Biochemist: The surface this nanobody covers lies on a response regulator from Pseudomonadota, and it combines helical faces with neighboring loops.

The target sequence is: MTTSVGSHLHTHAHLDGTLSVGLPYARFFKTPIRKPVPQSEDALAAAQSRPLRVLLVEDSALIRRHLVALIEDTEGVTVSGEVDTEADAIAALQRDDFDAAVVDLQLREGSGFGVLQHLKANRPDVLAIVLTNSNTSAMRSRSMALGAHHFLDKSSEFDCVGELLEAMRKP

The starting nanobody is: QVQLVESGGGLVQAGGSLRLSCAASGSDLSKSITGWYRQAPGKQRELVAAIFGSGGTLYADSVKGRFTLSRDNAKNTVYLQMNSLKPEDTAVYYCNVYDGGEYWGQGTQVTVSS

Modelled complex:
């Protein structure tokens, strides 16, 4: 029952840019690019021009395809990692840089709660967006206590992911 | 029980138009994600377009500007208007709905002749 609490973002059609119907499993990339420290207007402009990197932690191939399409339709944001277990999410977070993670609470193995605990303890710089069907008030409260920044219902608030990432892009 | 009924496919000359329909029962499409996927012979099924419960839409690059999604909430039906059709658009088109469960239609054939 998360839609009545904390769901402030209303979605509108994103008619911009290039929509990439890509190969989602091939998006787990190599060496992460660390966030540069801007030292001039040129360095600041270059840092702001790089796409935000998003990790998807989701066990449904269908939902991952929708998320990739939605996120890549968002200007300046890209999916740079896709995993379907808690262990793989933690491994990706340890090896690569991400600006945000979209985390389902129910995973093929483990849970999104374990991913949130890892983010809070080790990567508090990563924006944690929960996107889940497990939308009870208890699940929301637990997710927020574990450091989730946003809690979204997968059926009714799916496209809020794009809006949140777009807002993050405008520092 | 969610049931999806696709219609509107057929044979059309290149440059022509078709309108696909996906009528749903057992799921409120205004609270669901509805996608159109297509599969050409020997190829993987690919996302063409999606409409969210909010009414927001997204499109594959290959169809952007030519295809338009819409939803009629009173009829609980999603439409895919396909204009400027190309032979490359030839495929079986599938409606897909996600409302917490995942549901697929039976598919409707679209054939674009040169």
């Amino acid at each position: 029952m998360t839609t009545s609490v904390g769901s402030h973002l209303h979605t509108h059609a994103h008619l911009d840019g290039t929509l990439s119907v890509g190969l989602p499993y091939a998006r787990f990339f190599k060496t992460p690019i660390r966030k540069p420290v801007p030292q001039s207007e040129d360095a600041l402009a270059a840092a702001q021009s790089r796409p935000l990197r998003v990790l998807l932690v989701e066990d449904s191939a269908l939902i991952r395809r929708h998320l990739v399409a939605l996120i890549e339709d968002t200007e300046g944001v890209t999916v740079s990692g896709e995993v379907d277990t808690e262990a793989d999410a933690i491994a990706a977070l340890q090896r690569d840089d991400f600006d945000a993670a979209v985390v389902d609470l129910q995973l093929r193995e483990g849970s999104g709660f374990g991913v949130l605990q890892h983010l809070k303890a080790n990567r508090p710089d990563v924006l944690a967006i929960v996107l889940t069907n497990s939308n009870t008030s208890a699940m929301r409260s637990r997710s927020m206590a574990l450091g989730a920044h946003h809690f979204l219902d997968k059926s009714s608030e799916f496209d809020c992911v794009g809006e949140l990432l777009e807002a993050m892009r405008k520092p | 029980q969610v049931q999806l009924v696709e219609s509107g496919g057929g044979l059309v000359q290149a440059g022509g138009s078709l309108r696909l329909s996906c009528a749903a029962s057992g799921s409120d499409l205004s609270k669901s994600i509805t996608g159109w996927y297509r599969q050409a012979p020997g190829k993987q099924r690919e996302l063409v377009a999606a409409i969210f419960g909010s009414g927001g839409t997204l499109y594959a690059d290959s169809v952007k500007g030519r295809f338009t999604l819409s939803r009629d909430n009173a009829k609980n039906t999603v439409y895919l208007q396909m204009n400027s059709l190309k032979p490359e658009d030839t495929a079986v088109y599938y409606c897909n709905v996600y409302d917490g469960g995942e549901y697929w239609g039976q598919g409707t054939q679209v054939t674009v002749s040169s």

Structural biologist: Numbering runs sequentially along each chain, with no antibody scheme, and every structure and change in binding here is computed, not measured. At the start, the binder's Tyr37, Asn96, Glu102 and Trp104 gather around target Leu62. Its Ile33 and Phe52 meet target Phe158, while its Tyr98 reaches Ile63, Asn133 and Lys154. Each design is compared with the current lead, initially this sequence.

Biochemist: Can I order Asp99 to His in the binder without worrying about losing binding?

Structural biologist: No, predicted binding drops sharply. Asp99, in CDR3, only grazes target Ser155, yet with histidine no reliable pose emerges. That faint contact doesn't explain so large a loss.

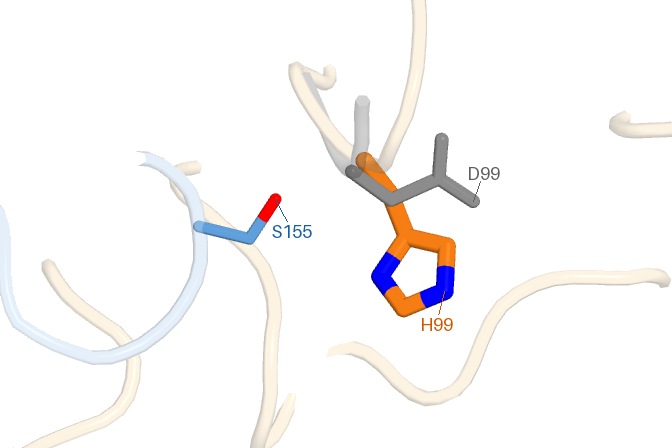
Asp99 to His near target Ser155, with the old side chain gray, the new one orange and target residues blue, as in all close-ups. Each close-up shows one of several predicted models, with close polar atoms joined by dashes; the text follows the consensus of the predictions, so the two can differ.

Biochemist: Explain what Ala50 to Pro with Thr57 to Lys does to binding.

Structural biologist: The pair enhances predicted binding and becomes the current lead. In CDR2, Ala50 only brushed target His66, whereas Pro50 rests against Phe28, and Lys57 gains a light touch on Lys30. The binder shifts, bringing its Tyr37 against target Arg65 and breaking the salt bridge from its Lys64 to Asp73. Proline against an aromatic ring is plausible nonpolar packing, but neither replacement can take the credit alone.

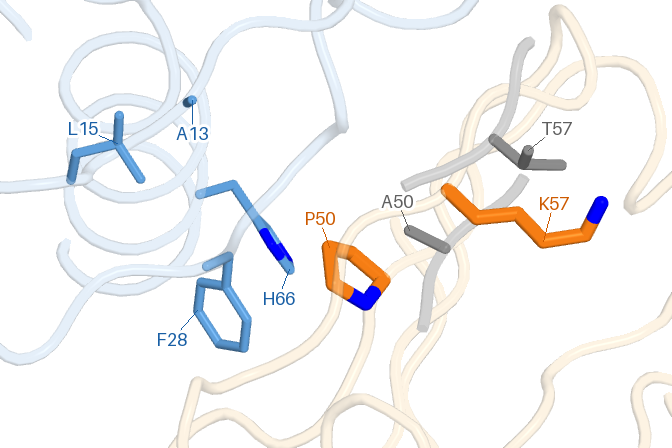
Thr57 to Lys and Ala50 to Pro, with target Ala13, Leu15, Phe28 and His66.

Biochemist: Is Tyr98 to His harmful or helpful to the complex?

Structural biologist: Very harmful, by prediction. This CDR3 tyrosine lies against target Leu62, Ile63, Asn133 and Lys154, and hydrogen-bonds to Asn133. Histidine gives no dependable pose, perhaps because its smaller, more polar ring cannot span those residues.

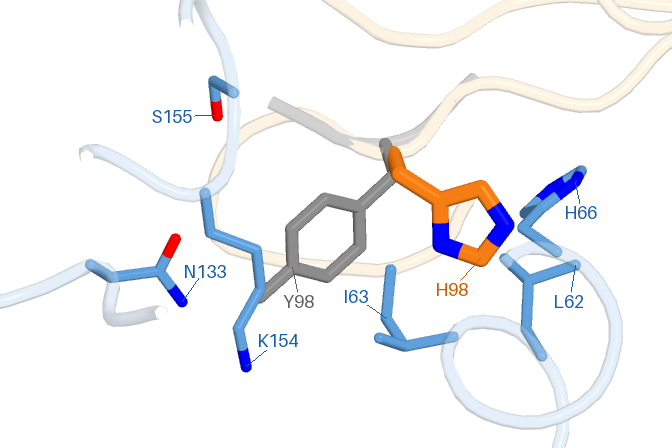
Tyr98 to His, with target Leu62, Ile63, His66, Asn133, Lys154 and Ser155.

Biochemist: What does Pro50 to Ala with Tyr98 to Ile do to affinity?

Structural biologist: It lowers predicted affinity greatly, and the binder finds no convincing placement. The pair removes both the proline that meets target Phe28 and the tyrosine that bonds to Asn133. Since the starting binder docks with Ala50, I suspect the isoleucine, though this design doesn't separate them.

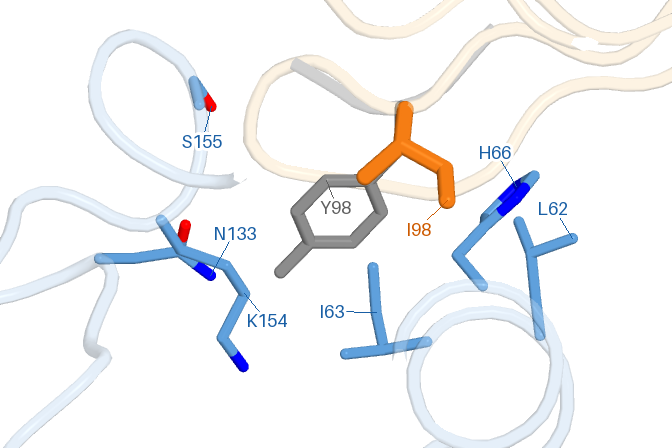
Tyr98 to Ile, with target Leu62, Ile63, His66, Asn133, Lys154 and Ser155.

Biochemist: Would Gly53 to Leu with Tyr59 to Phe make a stronger or a weaker candidate?

Structural biologist: Weaker, the prediction suggests. Gly53 in CDR2 hardly reached target Ser155, while leucine covers Ser155, Ser156 and Phe158 and adds a backbone hydrogen bond to Asp159. But binder position 59 loses its backbone bond to target Phe29. The shifted binder gains other contacts, yet its Tyr37 leaves Leu62 and its Leu58 leaves Leu70. Those losses may outweigh the gains.

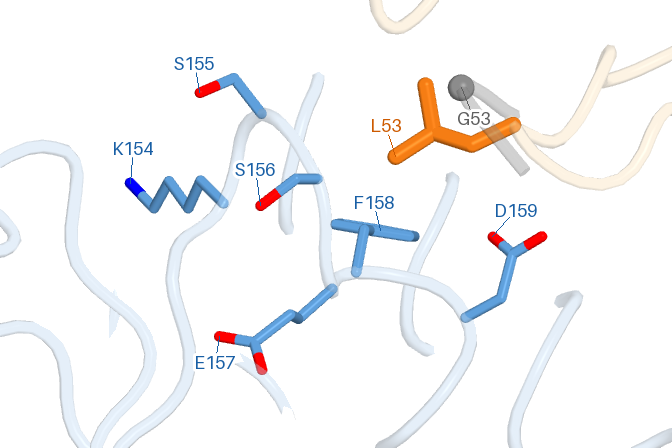
Gly53 to Leu, with target residues Lys154 through Asp159.

Biochemist: Could Pro50 to Ala with Tyr98 to Asp boost binding?

Structural biologist: No, predicted binding falls severely, with no trustworthy pose. The proline that meets target Phe28 is gone again, and a short, charged side chain replaces the ring beside Leu62 and Ile63. Burying a carboxylate there would probably be costly.

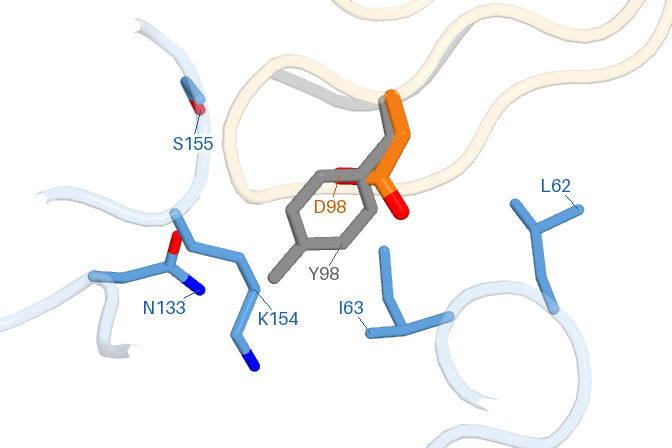
Tyr98 to Asp, with target Leu62, Ile63, Asn133, Lys154 and Ser155.

Biochemist: Is Tyr59 to Leu safe to order on its own?

Structural biologist: No, binding is expected to fall steeply. The backbone bond to target Phe29 disappears. As the binder moves, it picks up contacts with His66, Asp159 and Ser60, but its Ser54 loses a hydrogen bond to Asp159 and its Leu58 leaves Leu70. Any of these side chains allows a backbone bond, so tyrosine may help indirectly, by positioning this stretch of CDR2.

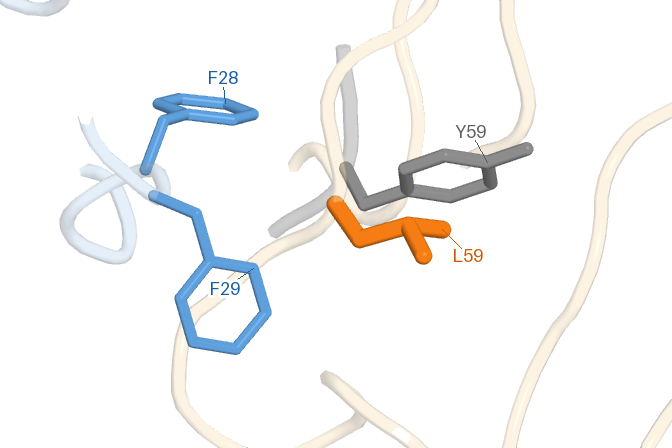
Tyr59 to Leu, with target Phe28 and Phe29.

Biochemist: Explain the effect of Lys57 to Asn with Asp99 to Lys.

Structural biologist: They badly impair predicted binding, leaving no credible pose. Binder Lys57 and Asp99 only skim target Lys30 and Ser155, respectively, so contacts explain little. Both designs that remove Asp99 fare poorly, which hints that its charge or its influence on CDR3 shape matters.

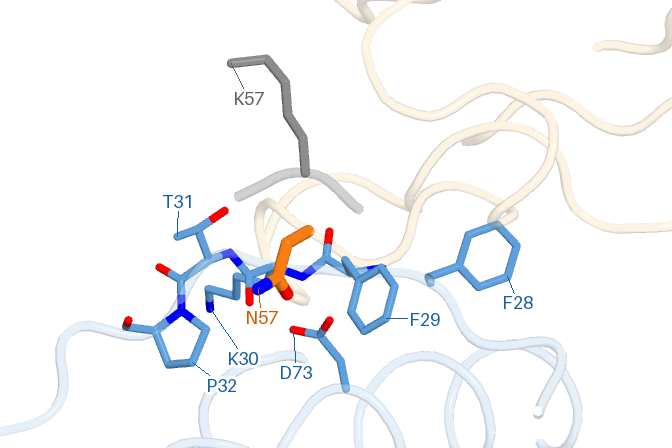
Lys57 to Asn, with target Phe28 through Pro32 and Asp73.

Biochemist: Are Gly56 to Asn, Leu58 to Val and Asn96 to Leu together harmful or helpful?

Structural biologist: Helpful, as modelled, and this becomes the current lead. In CDR2, Asn56 settles against target Asp159, which glycine scarcely reached. Val58 keeps Ala69 and Asp73 but gives up Phe28, Lys30 and Leu70. In CDR3, Leu96 meets target Leu62 as asparagine did, while binder Tyr98 slips off it. Leucine seems the better match for that nonpolar neighbor, but the three contributions aren't separated.

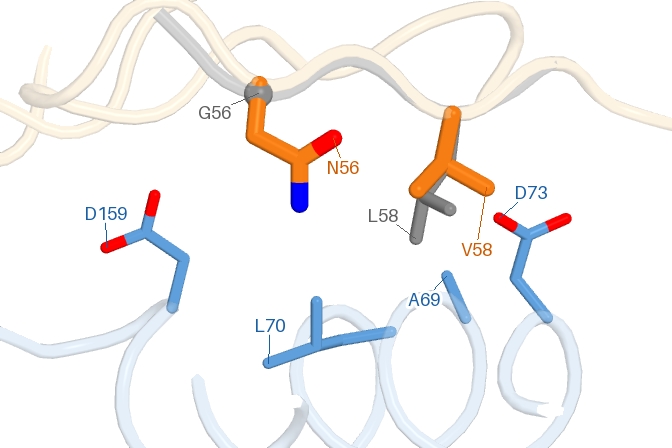
Leu58 to Val and Gly56 to Asn, with target Ala69, Leu70, Asp73 and Asp159.

Biochemist: What does Ile33 to Val do to affinity?

Structural biologist: It lowers predicted affinity. Both CDR1 side chains contact target His66 and Phe158, although the pose moves. The partners alone don't explain the loss, but valine, one carbon smaller, may fill the space by those rings less snugly.

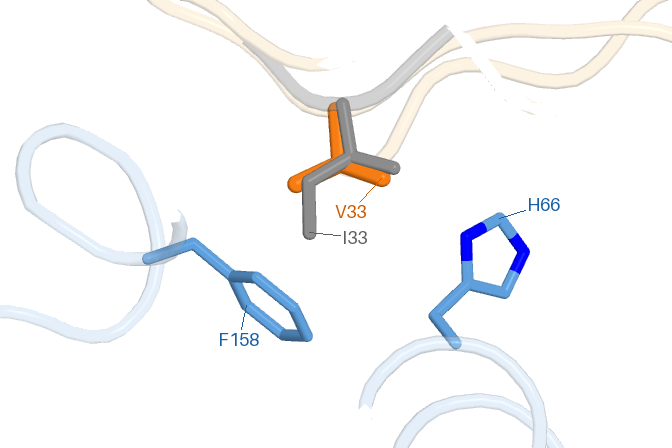
Ile33 to Val, with target His66 and Phe158.

Biochemist: Would the Asn56 to Asp variant be stronger or weaker?

Structural biologist: Much weaker, it seems, since no reliable complex is predicted. Asn56 sits against target Asp159, with Glu163 nearby. Aspartate has nearly the same shape but a negative charge, so repulsion is the likely cause.

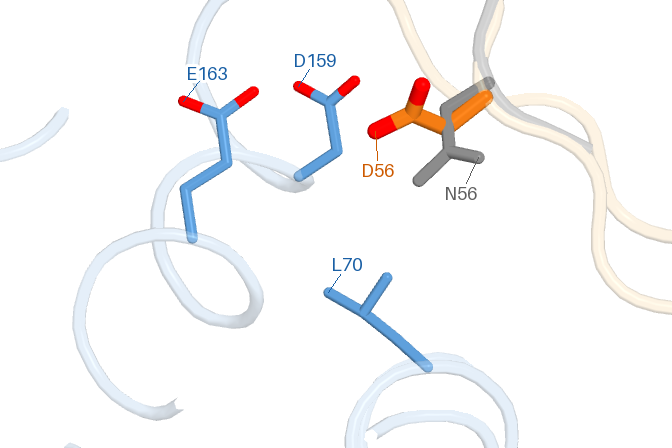
Asn56 to Asp, with target Leu70, Asp159 and Glu163.

Biochemist: Could Val58 to Leu boost binding?

Structural biologist: Yes, it is predicted to, and this is now the current lead. Leucine keeps target Ala69 and Asp73 and, as the pose adjusts, regains Leu70. Its longer reach apparently suits this helical face. That suggests the earlier triple replacement gained through binder Asn56, Leu96 or both, despite the valine.

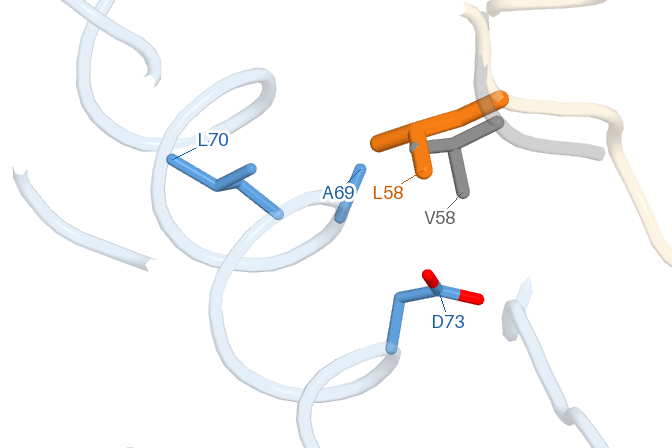
Val58 to Leu, with target Ala69, Leu70 and Asp73.

Biochemist: Can I order Tyr98 to Val and expect to keep binding?

Structural biologist: No, the predicted drop is large. In the current lead, tyrosine contacts target Ile63, Lys154 and Ser155 and hydrogen-bonds to Asn133. Valine retains only Ile63, presumably being too short for the rest. A new hydrogen bond from binder Glu102 to target Ser60 doesn't make up for it.

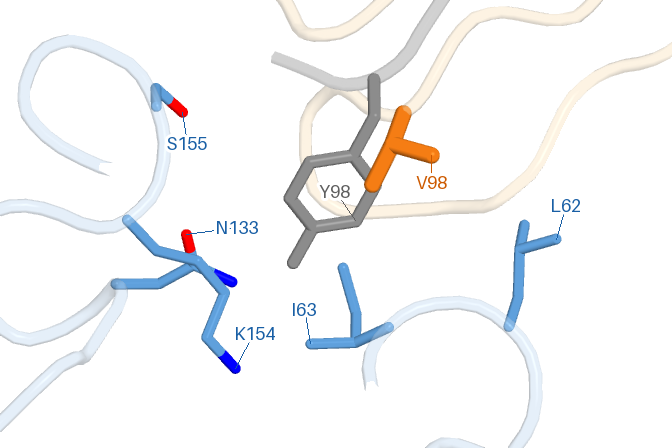
Tyr98 to Val, with target Leu62, Ile63, Asn133, Lys154 and Ser155.

Biochemist: Explain what Tyr98 to Trp does to binding.

Structural biologist: It impairs predicted binding, though less than valine does. Tryptophan reaches target Ile63, Asn133, Lys154 and Ser155, but the pose shifts and the hydrogen bond to Asn133 is lost. A large ring seems to supply the packing, while tyrosine also offers a well-placed hydroxyl.

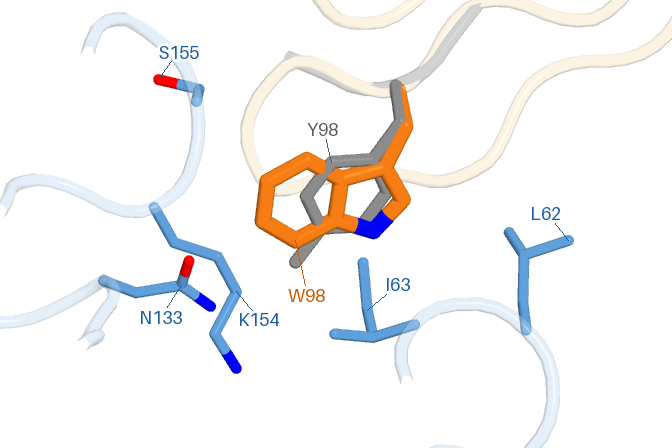
Tyr98 to Trp, with target Leu62, Ile63, Asn133, Lys154 and Ser155.

Biochemist: Is Ser32 to Ile with Ile33 to Thr harmful or helpful?

Structural biologist: Strongly harmful in the prediction. In CDR1, Ile32 presses on target Ser155, which serine only grazed. Thr33 forms a backbone bond to Ser155 but abandons His66 and Phe158. Binder Tyr98 moves off Ser155 toward Asn133, and Gly100 and Glu102 gain hydrogen bonds. These polar gains probably cannot replace isoleucine's packing, though both replacements may contribute.

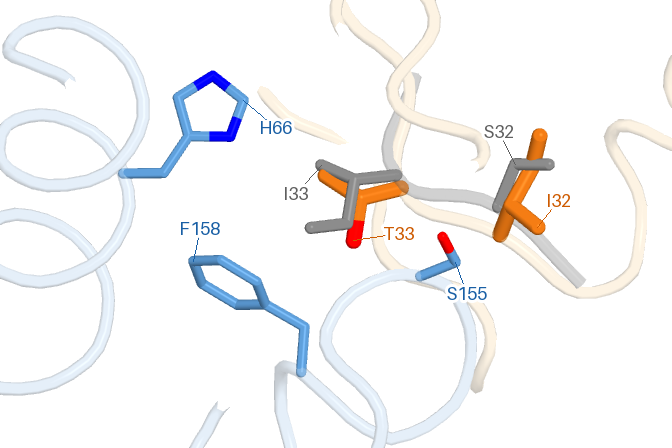
Ile33 to Thr and Ser32 to Ile, with target His66, Ser155 and Phe158.

Biochemist: What do Lys31 to Ile, Ile33 to Val and Asn56 to Arg do to affinity?

Structural biologist: They lower predicted affinity markedly. Binder position 31 still only brushes target Ser155 and Ser156, and Val33 keeps His66 and Phe158. Arg56 trades a now faint contact with Asp159 for a salt bridge to Asp73. Despite other new contacts, the shift pulls binder Leu47 off His66, Leu58 off Leu70 and Tyr98 off Ser155. Valine is already unfavorable alone, so arginine can't be singled out.

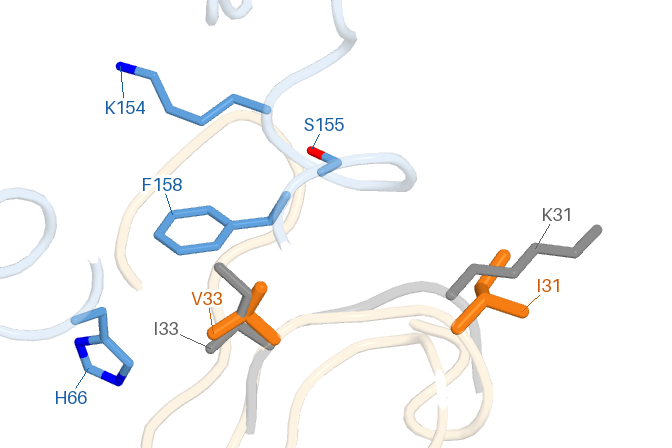
Ile33 to Val and Lys31 to Ile, with target His66, Lys154, Ser155 and Phe158.

Biochemist: Would Phe52 to Tyr with Gly100 to Ala be stronger or weaker?

Structural biologist: Neither; predicted binding is about equivalent, so the current lead stays. Tyr52 in CDR2 keeps target Phe158 and Asp159 but loses Leu70. Ala100 in CDR3 makes a backbone hydrogen bond to Ser155, where glycine only skimmed Asn133 and Ser155. The effects may cancel, or both may be small.

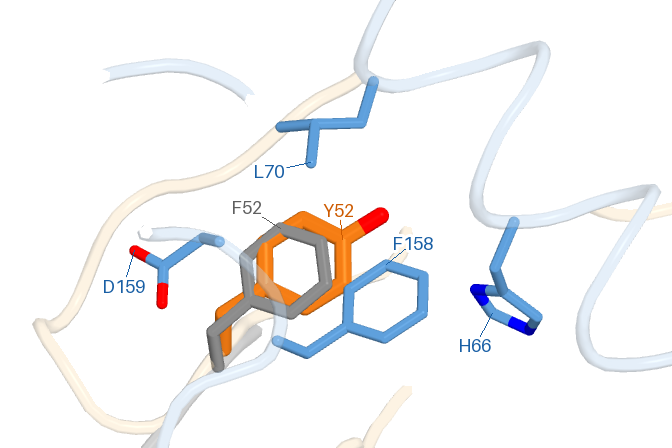
Phe52 to Tyr, with target His66, Leu70, Phe158 and Asp159.

Biochemist: Which design comes out best overall?

Structural biologist: The one that restores Leu58. It carries Ala50 to Pro, Gly56 to Asn, Thr57 to Lys and Asn96 to Leu, and is predicted to bind far better than the start, with a confidently modelled interface.

Its sequence is: QVQLVESGGGLVQAGGSLRLSCAASGSDLSKSITGWYRQAPGKQRELVAPIFGSGNKLYADSVKGRFTLSRDNAKNTVYLQMNSLKPEDTAVYYCLVYDGGEYWGQGTQVTVSS

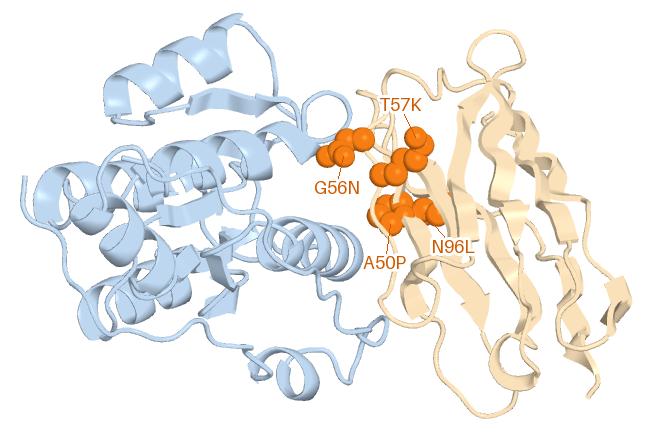
The final complex, with the target pale blue, the binder pale orange and side chains that differ from the start as orange spheres.

Biochemist: So what does this target want from a binder?

Structural biologist: The predictions favor close nonpolar packing with a few well-placed hydrogen bonds. Binder position 98 wants tyrosine, spanning target Ile63, Lys154 and Ser155 while bonding to Asn133. Position 33 prefers isoleucine against His66 and Phe158, and 58 prefers leucine, long enough to reach Leu70. An aromatic ring at 52 covers Phe158, with binder Ser54 bonding to Asp159. Binder Tyr37, Leu96, Glu102 and Trp104 surround target Leu62, Pro50 ends up against His66, and framework Leu47 and Ala60 meet Phe28, though these are not tested singly.

The predictions also favor keeping the binder's Tyr59 and Asp99, despite their sparse contacts. They argue against negative charge at 56, smaller side chains at 33, anything tried in place of Tyr98, and new contacts gained at the cost of the existing packing.